# Editing a minibinder against CcmA

The target is the cell shape determination protein CcmA from unclassified Pelagibacteraceae.

Target sequence: MDENNTDMDENNTESVGDEIQSTPIDNDAKAVNIGSGVRVDGRIEGAETSDISGTLTGTLKSSNININSKGAFSGDMSGQEITISGSVDGEINSEDYLIVNNSANIKGVIEYNSLQVSYGARIQGTLRHRGSVQSYSPVSTDEVKEDEINENHEGDQ

Starting binder: GSEKPKIEIYPGGIVLPPLLGPVELDFQGEPDPDAKIEYEILADNVLRLIFSDEKKGRPPNNILKFSSAEDLEYFVEALEEALKEQ

The two are predicted to dock like this:
């Protein structure tokens, strides 16, 4: 194949199985774009933006994640802002915003800080809020008040 | 941060509040944006969310299973507050 399409770009020899580096967003932006019909099995980390319109299985860590309506992801994903319009099976960990559009189909575990779900979306699994640690309880009495209540417990019986 | 959970209901969807613990969700179907939101308590820790549709038929079950009865009551208080504004 000496006349292969190497004229497209000079880095075509190393980007096997992923056309991510040949995207038009190579202005030092750390971007991943998996087009429709593309299947990737692996780990993607360090991207600022990841747009998934094909199938990705494995681990995805990116500041912004977009699973488009034709996209499918299976595995563990983590990001700050995540938008789901396609299929996800696995774990979603969103540090800031998670938007689930009306065409989304999600199965698995979702950890979120802010979650917006459009009607029509399908979600089956477990929701967990990232800020579930109770570090503030001004209404709840501290353990000090508990000791005073216990004193009453023995006295009135 | 807000000290109370708040559910926001809008024509296109719902904004979920901070949850006290894990919640199992089986949210299916394709509700009409004009559908009214109702709920039904199936067990101490199980709630069914209902998107009533005047057109026909019940949507598929939208089940939330909370880790405890207290978690369900916490969610229901926020839900009823949001429904009063609708």
């Amino acid at each position: 194949m000496d006349e292969n399409n190497t004229d497209m770009d000079e880095n075509n020899t190393e980007s096997v199985g992923d056309e991510i580096q040949s995207t038009p967003i190579d202005n030092d932006a750390k971007a991943v774009n998996i087009g429709s019909g593309v299947r990737v099995d692996g780990r993607i980390e360090g991207a600022e933006t990841s747009d998934i319109s094909g199938t990705l299985t494995g681990t995805l860590k990116s500041s912004n994640i977009n699973i488009n309506s034709k996209g499918a992801f299976s595995g563990d994903m983590s990001g700050q802002e995540i938008t789901i319009s396609g299929s996800v099976d696995g774990e979603i960990n969103s540090e800031d915003y998670l938007i689930v559009n009306n065409s989304a189909n999600i199965k698995g575990v979702i950890e979120y800080n802010s979650l917006q779900v459009s009607y029509g979306a399908r979600i089956q699994g477990t929701l967990r809020h990232r800020g579930s640690v109770q570090s503030y309880s001004p209404v709840s009495t501290d353990e000090v008040k508990e000791d005073e209540i216990n004193e009453n417990h023995e006295g009135d019986q | 941060g807000s000290e109370k959970p708040k559910i926001e209901i809008y024509p296109g969807g719902i904004v979920l509040p901070p949850l006290l613990g894990p919640v199992e969700l089986d949210f299916q179907g394709e509700p009409d944006p004009d559908a009214k939101i109702e709920y039904e308590i199936l067990a101490d820790n199980v709630l069914r969310l209902i998107f009533s549709d005047e057109k026909k038929g019940r949507p598929p079950n939208n089940i939330l299973k909370f880790s405890s009865a207290e978690d369900l009551e916490y969610f229901v208080e926020a839900l009823e507050e949001a429904l009063k504004e609708q």

All structures and binding effects described here are computed predictions, not experimental measurements.

## P18L and F27Q

With P18L and F27Q in place, predicted binding fell. The binder's Pro18 had rested against the target's His129, while Phe27 had met the target's Val117 and Ile123. The mutant had no reliable pose. Polar glutamine may have suited that greasy patch poorly, but the edits were not tested separately.

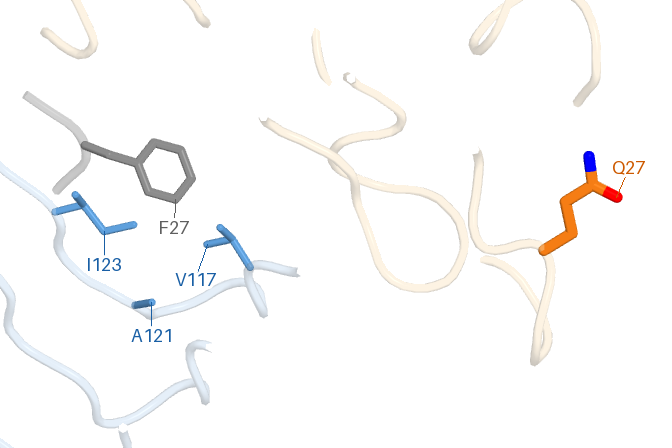
F27Q near Val117, Ala121 and Ile123, with the old side chain gray, the new one orange and target residues blue. Only one of the repeated predictions is pictured each time, with dashes for its possible hydrogen bonds; the text follows the consensus of the predictions, so the two can differ.

## I14S

Predicted affinity following I14S turned out lower. Ile14 had made a backbone hydrogen bond with the target's Val117 and leaned on its Tyr119. The mutant could not be placed with confidence. Serine can make the same backbone bond, so lost hydrophobic bulk was the likelier cause.

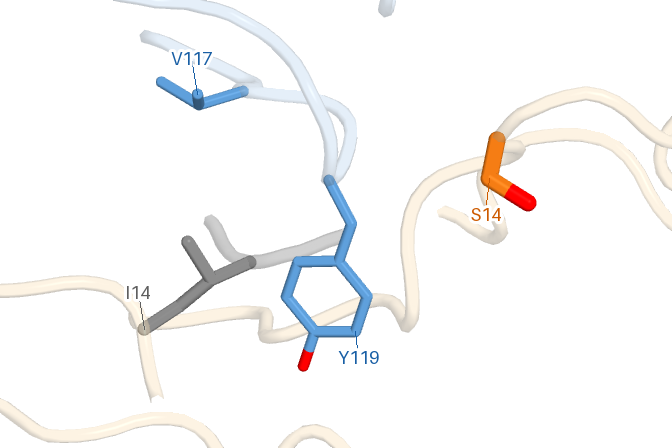
I14S beside the target's Val117 and Tyr119.

## V23E

V23E rendered the binder less potent at binding in the model. Val23, in the binder's third strand, had paired its backbone with the target's Leu127. The new pose was uncertain, but glutamate favors strands less than valine does and may have unsettled the pairing.

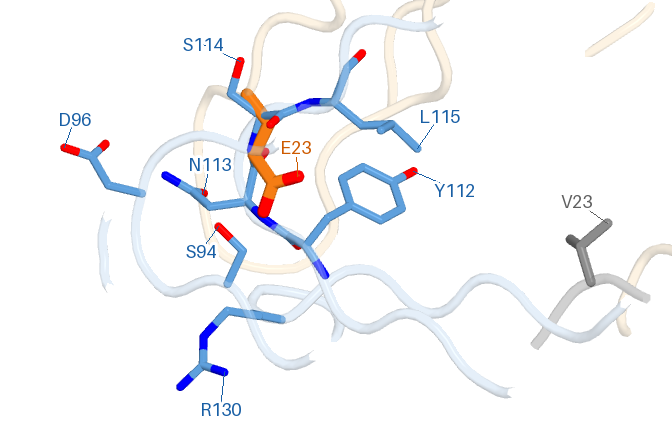
V23E overlaid on the earlier pose, with the target's Tyr112, Ser114 and Leu115.

## V23S and D26K

With V23S and D26K in place, computed binding weakened, and no dependable pose emerged. Serine removed valine's strand-favoring branch, while lysine reversed the charge of a residue that had only grazed the target's Ile123 and Gln124. Either could have been responsible.

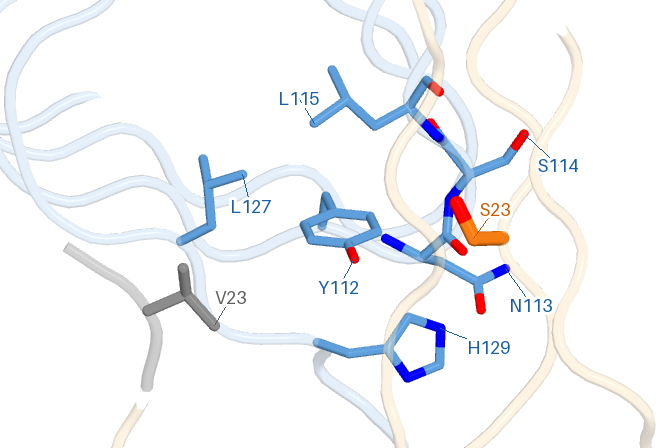
V23S overlaid on the earlier pose, with the target's Tyr112, Leu115 and Leu127.

## I14T and P31Y

Modelled affinity following I14T and P31Y came out lower. Ile14 and Pro31 had both pressed against the target's Tyr119, with Pro31 also touching Gly120. Changing both may have disrupted the packing around that ring, though the mutant's placement was too doubtful to tell.

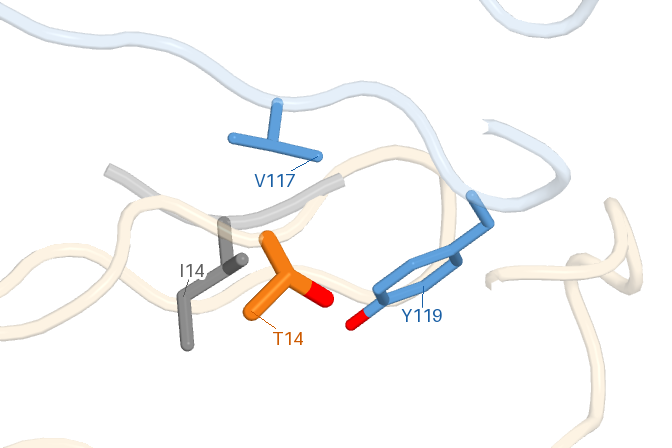
I14T beside the target's Val117 and Tyr119.

## P22E

P22E made the binder more potent in its predicted binding. Pro22, in a loop, had only brushed the target's Thr126, Leu127 and Arg128. Glutamate lay against Thr126 and Arg128 and formed a salt bridge with the arginine, a charge pairing that probably explained the gain. The backbone of the binder's Leu19 also picked up a hydrogen bond to the target's Tyr112. This mutant became the current lead.

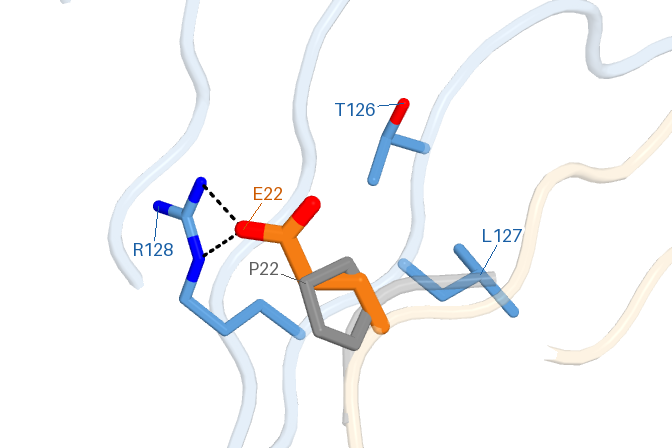
P22E with the target's Thr126, Leu127 and Arg128.

## F27I and D53L

With F27I and D53L added to the current lead, predicted binding dropped, and the pose became uncertain. Phe27 had touched the target's Val117, whereas Asp53 had no stable contact. Isoleucine may have been a poor substitute for an aromatic ring, or leucine may have disturbed the binder's own loop.

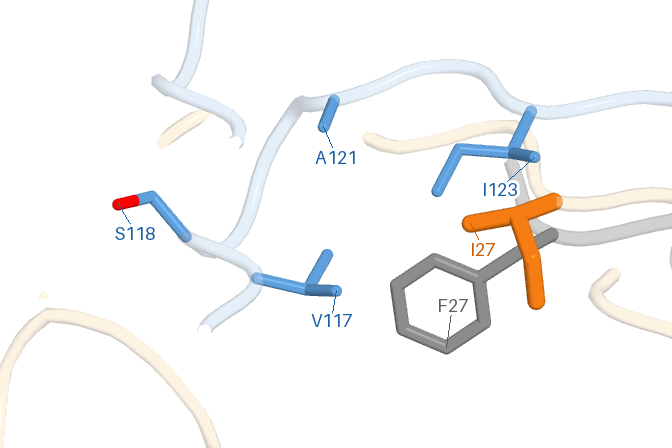
F27I among the target's Val117, Ser118, Ala121 and Ile123.

## E24D and L25Y

Predicted affinity following E24D and L25Y turned out far lower, with no trustworthy pose. Glu24 had been marginal to the interface, but Leu25 had nestled against the target's Ile123 and Leu127 and paired its backbone with Gly125. Tyrosine may have been too bulky there, and aspartate is also a poor strand former.

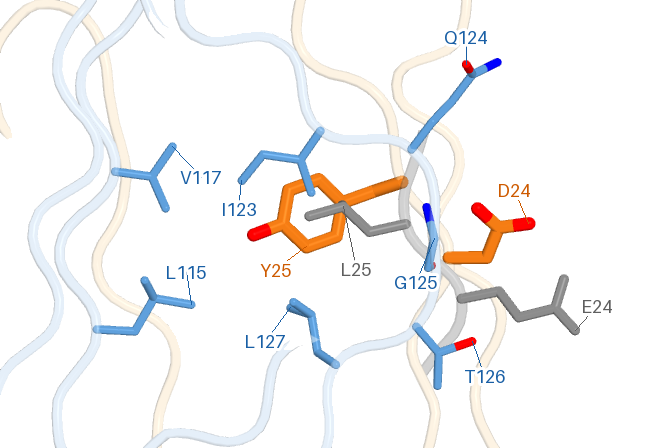
L25Y and E24D overlaid on the earlier pose, along the target's Ile123 to Leu127.

## L16F and G29P

L16F and G29P rendered the binder far more potent at binding in the model. Leu16 had contacted the target's Leu115 through both backbone and side chain. Phenylalanine kept those contacts and reached Val117 and Leu127 too, apparently filling the hydrophobic patch more completely.

Gly29 had merely skimmed the target, but proline settled against its Tyr119 and made a backbone hydrogen bond with Gly120, perhaps by stiffening the binder's loop. The binder's Asp26 also gained a salt bridge with the target's Arg122. Neither edit could be credited alone, and both entered the current lead.

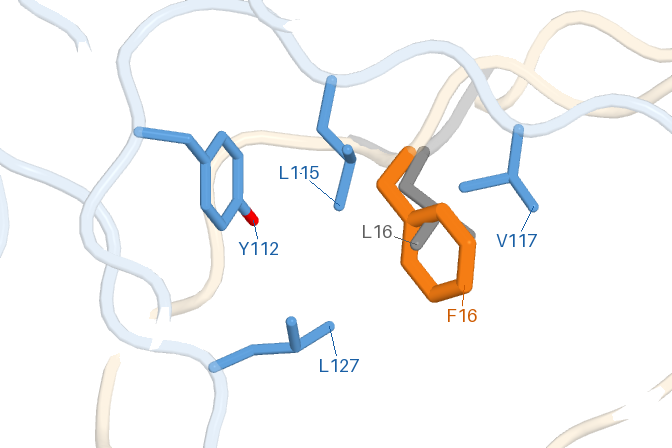
L16F with the target's Tyr112, Leu115, Val117 and Leu127.

## L25Y and Q28Y

With L25Y and Q28Y in place, computed binding fell sharply. Tyr25 kept leucine's contacts with the target's Ile123, Gly125 and Leu127 but lost Thr126. Tyr28 still touched the target's Arg122, yet gave up glutamine's hydrogen bond to it and the contact with Ala121. Both mutants carrying Tyr25 had now fared much worse, though each had a second edit.

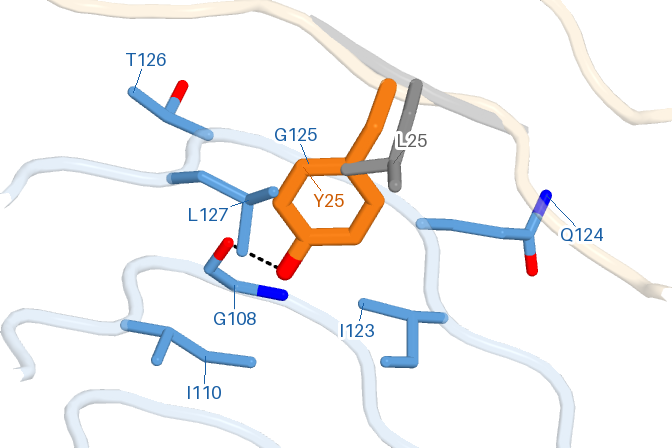
L25Y near the target's Ile110, Ile123, Thr126 and Leu127.

## L25I

Modelled affinity following L25I was about unchanged, and the current lead stayed. Isoleucine kept the backbone bond to the target's Gly125 and the contact with Leu127 while letting go of Ile123 and Thr126. Those last contacts seemed dispensable.

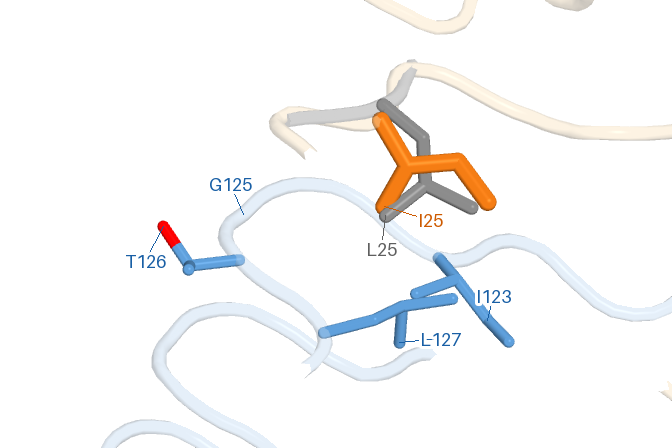
L25I with the target's Ile123, Gly125, Thr126 and Leu127.

## L25A and F27Y

L25A and F27Y made the binder more potent in its predicted binding. Like isoleucine, Ala25 retained only the target's Gly125 and Leu127. Tyr27 preserved the backbone bond with the target's Ile123 and touched Val117, which Phe27 had stopped doing in the current lead. A smaller residue at 25 may have made room for the ring two places along, on the same face of the strand. The pair was carried forward.

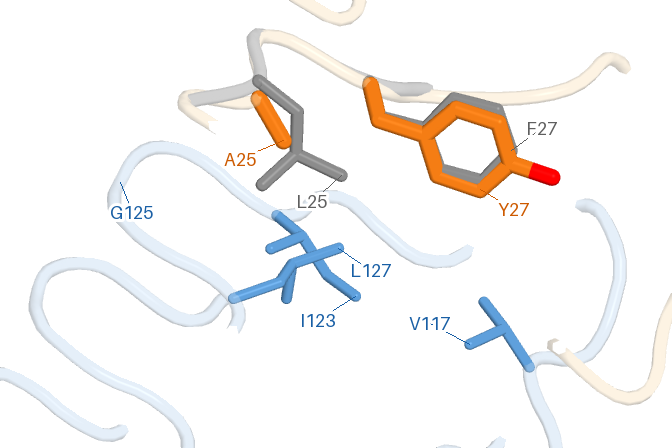
L25A and F27Y with the target's Val117, Ile123, Gly125 and Leu127.

## I14S and L19H

With I14S and L19H in place, predicted binding fell steeply, and the model could not settle on a pose. Leu19 had lain against the target's Tyr112 and Leu127, a surface that more polar histidine might suit poorly. Its share of the loss was unclear, since I14S had already hurt an earlier design.

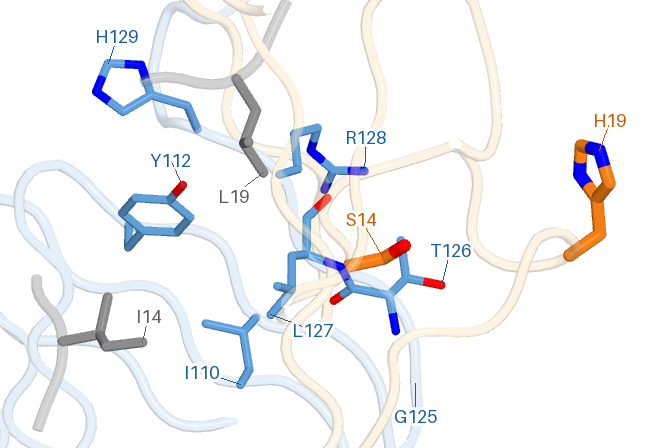
L19H, from the mutant also carrying I14S, overlaid near the target's Tyr112, Leu127 and His129.

## E22D and P29L

Predicted affinity following E22D and P29L turned out much lower. Asp22 kept the salt bridge to the target's Arg128. Leu29 held on to the target's Tyr119 and Gly120 and even added Val117 and Ala121, while the binder's Tyr27 lost Val117. These contacts did not readily explain so large a drop, although losing proline's rigidity might have contributed.

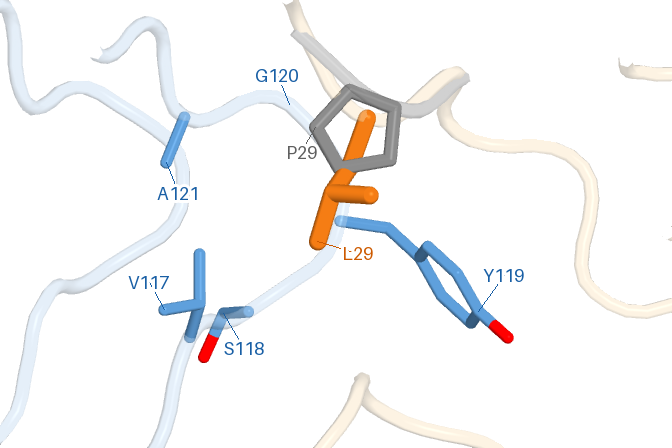
P29L beside the target's Val117 to Ala121.

## E30S

E30S rendered the binder less potent at binding in the model. Both glutamate and serine only skirted the target's Tyr119 and Gly120. The neighboring Pro31 lost its contact with Gly120, so the effect may have come indirectly, through the shape of the binder's loop.

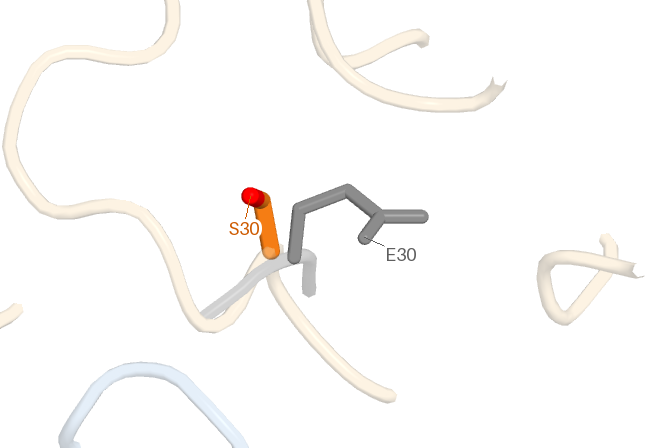
E30S, with no target residue close enough to be drawn.

## V23S

With V23S alone in place, computed binding fell a long way, and the pose was unreliable. Valine's only steady contact had been its backbone bond with the target's Leu127. Together with V23E, this suggested that its branched, hydrophobic side chain helped hold the strand in shape for pairing.

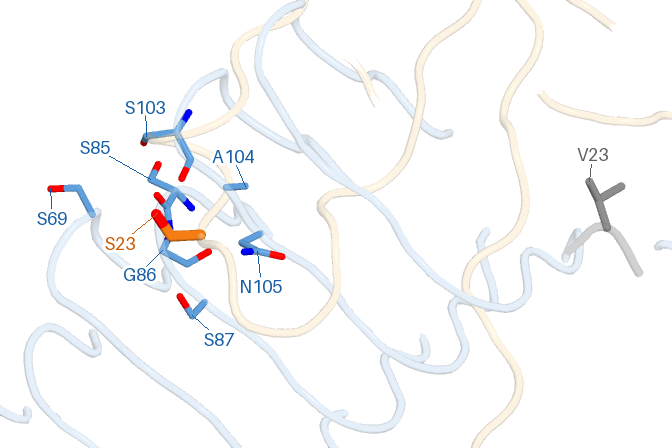
V23S overlaid on the earlier pose, with the target's Ser85, Gly86 and Ser87.

## F16K

Modelled affinity following F16K came out far lower. Phe16 had sat among the target's Tyr112, Leu115, Val117 and Leu127. No convincing pose remained, probably because lysine removed the ring and brought a charge into a hydrophobic patch.

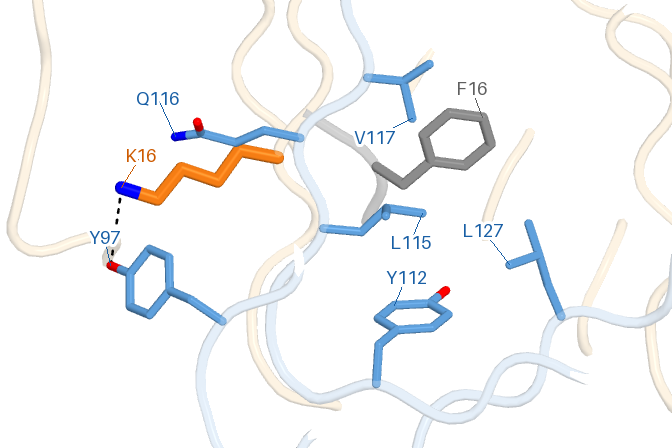
F16K among the target's Tyr112, Leu115, Val117 and Leu127.

## E30K and R58P

E30K and R58P made the binder more potent in its predicted binding, and both were kept. Lys30 scarcely reached the target's Gly120, and neither arginine nor proline at 58 made a lasting contact. The binder's Gln28 gained a hydrogen bond to the backbone of Gly120 and a contact with Ala121, while Tyr27 lost the target's Val117. The benefit was presumably indirect and could not be assigned to either edit.

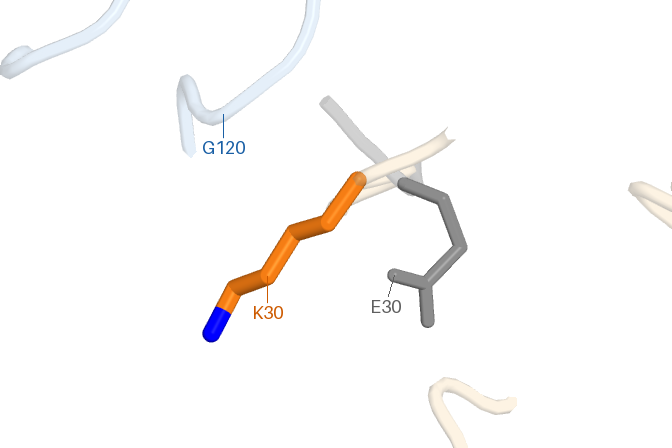
E30K near the target's Gly120.

## What this target wants from a binder

That last mutant was the best overall. It carried L16F, P22E, L25A, F27Y, G29P, E30K and R58P, had a confidently modelled interface, and was predicted to bind far better than the starting design.

Final binder: GSEKPKIEIYPGGIVFPPLLGEVEADYQPKPDPDAKIEYEILADNVLRLIFSDEKKGPPPNNILKFSSAEDLEYFVEALEEALKEQ

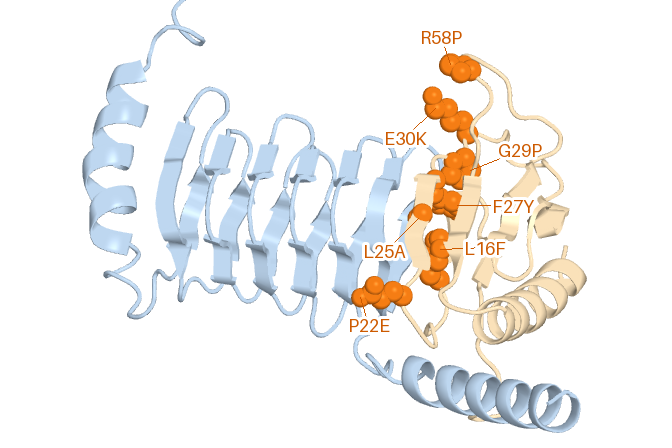
The final complex, with the target pale blue, the binder pale orange and side chains that differ from the start as orange spheres.

The predictions favor a binder that pairs its backbone with two stretches of the target. Binder positions 12, 14 and 16 bonded to Tyr119, Val117 and Leu115, while 23, 25 and 27 bonded to Leu127, Gly125 and Ile123.

On that framework, they favor hydrophobic side chains: phenylalanine at 16 for the patch around the target's Leu115 and Leu127, leucine at 19 beside it, isoleucine at 14 against Tyr119, and valine at 23. A small or aliphatic residue at 25 went well with an aromatic one at 27. Toward the edges, the preferred residues were glutamate at 22 for the target's Arg128, glutamine at 28 for hydrogen bonding, and prolines at 29 and 31 against Tyr119. The preferences at 19, 25, 27, 28, 29 and 31 rest largely on paired edits and are less certain.

The predictions argue against serine at 14, serine or glutamate at 23, lysine at 16, serine at 30 and probably tyrosine at 25. Extra contacts alone were no guarantee, and loop residues that hardly met the target could still shift predicted binding.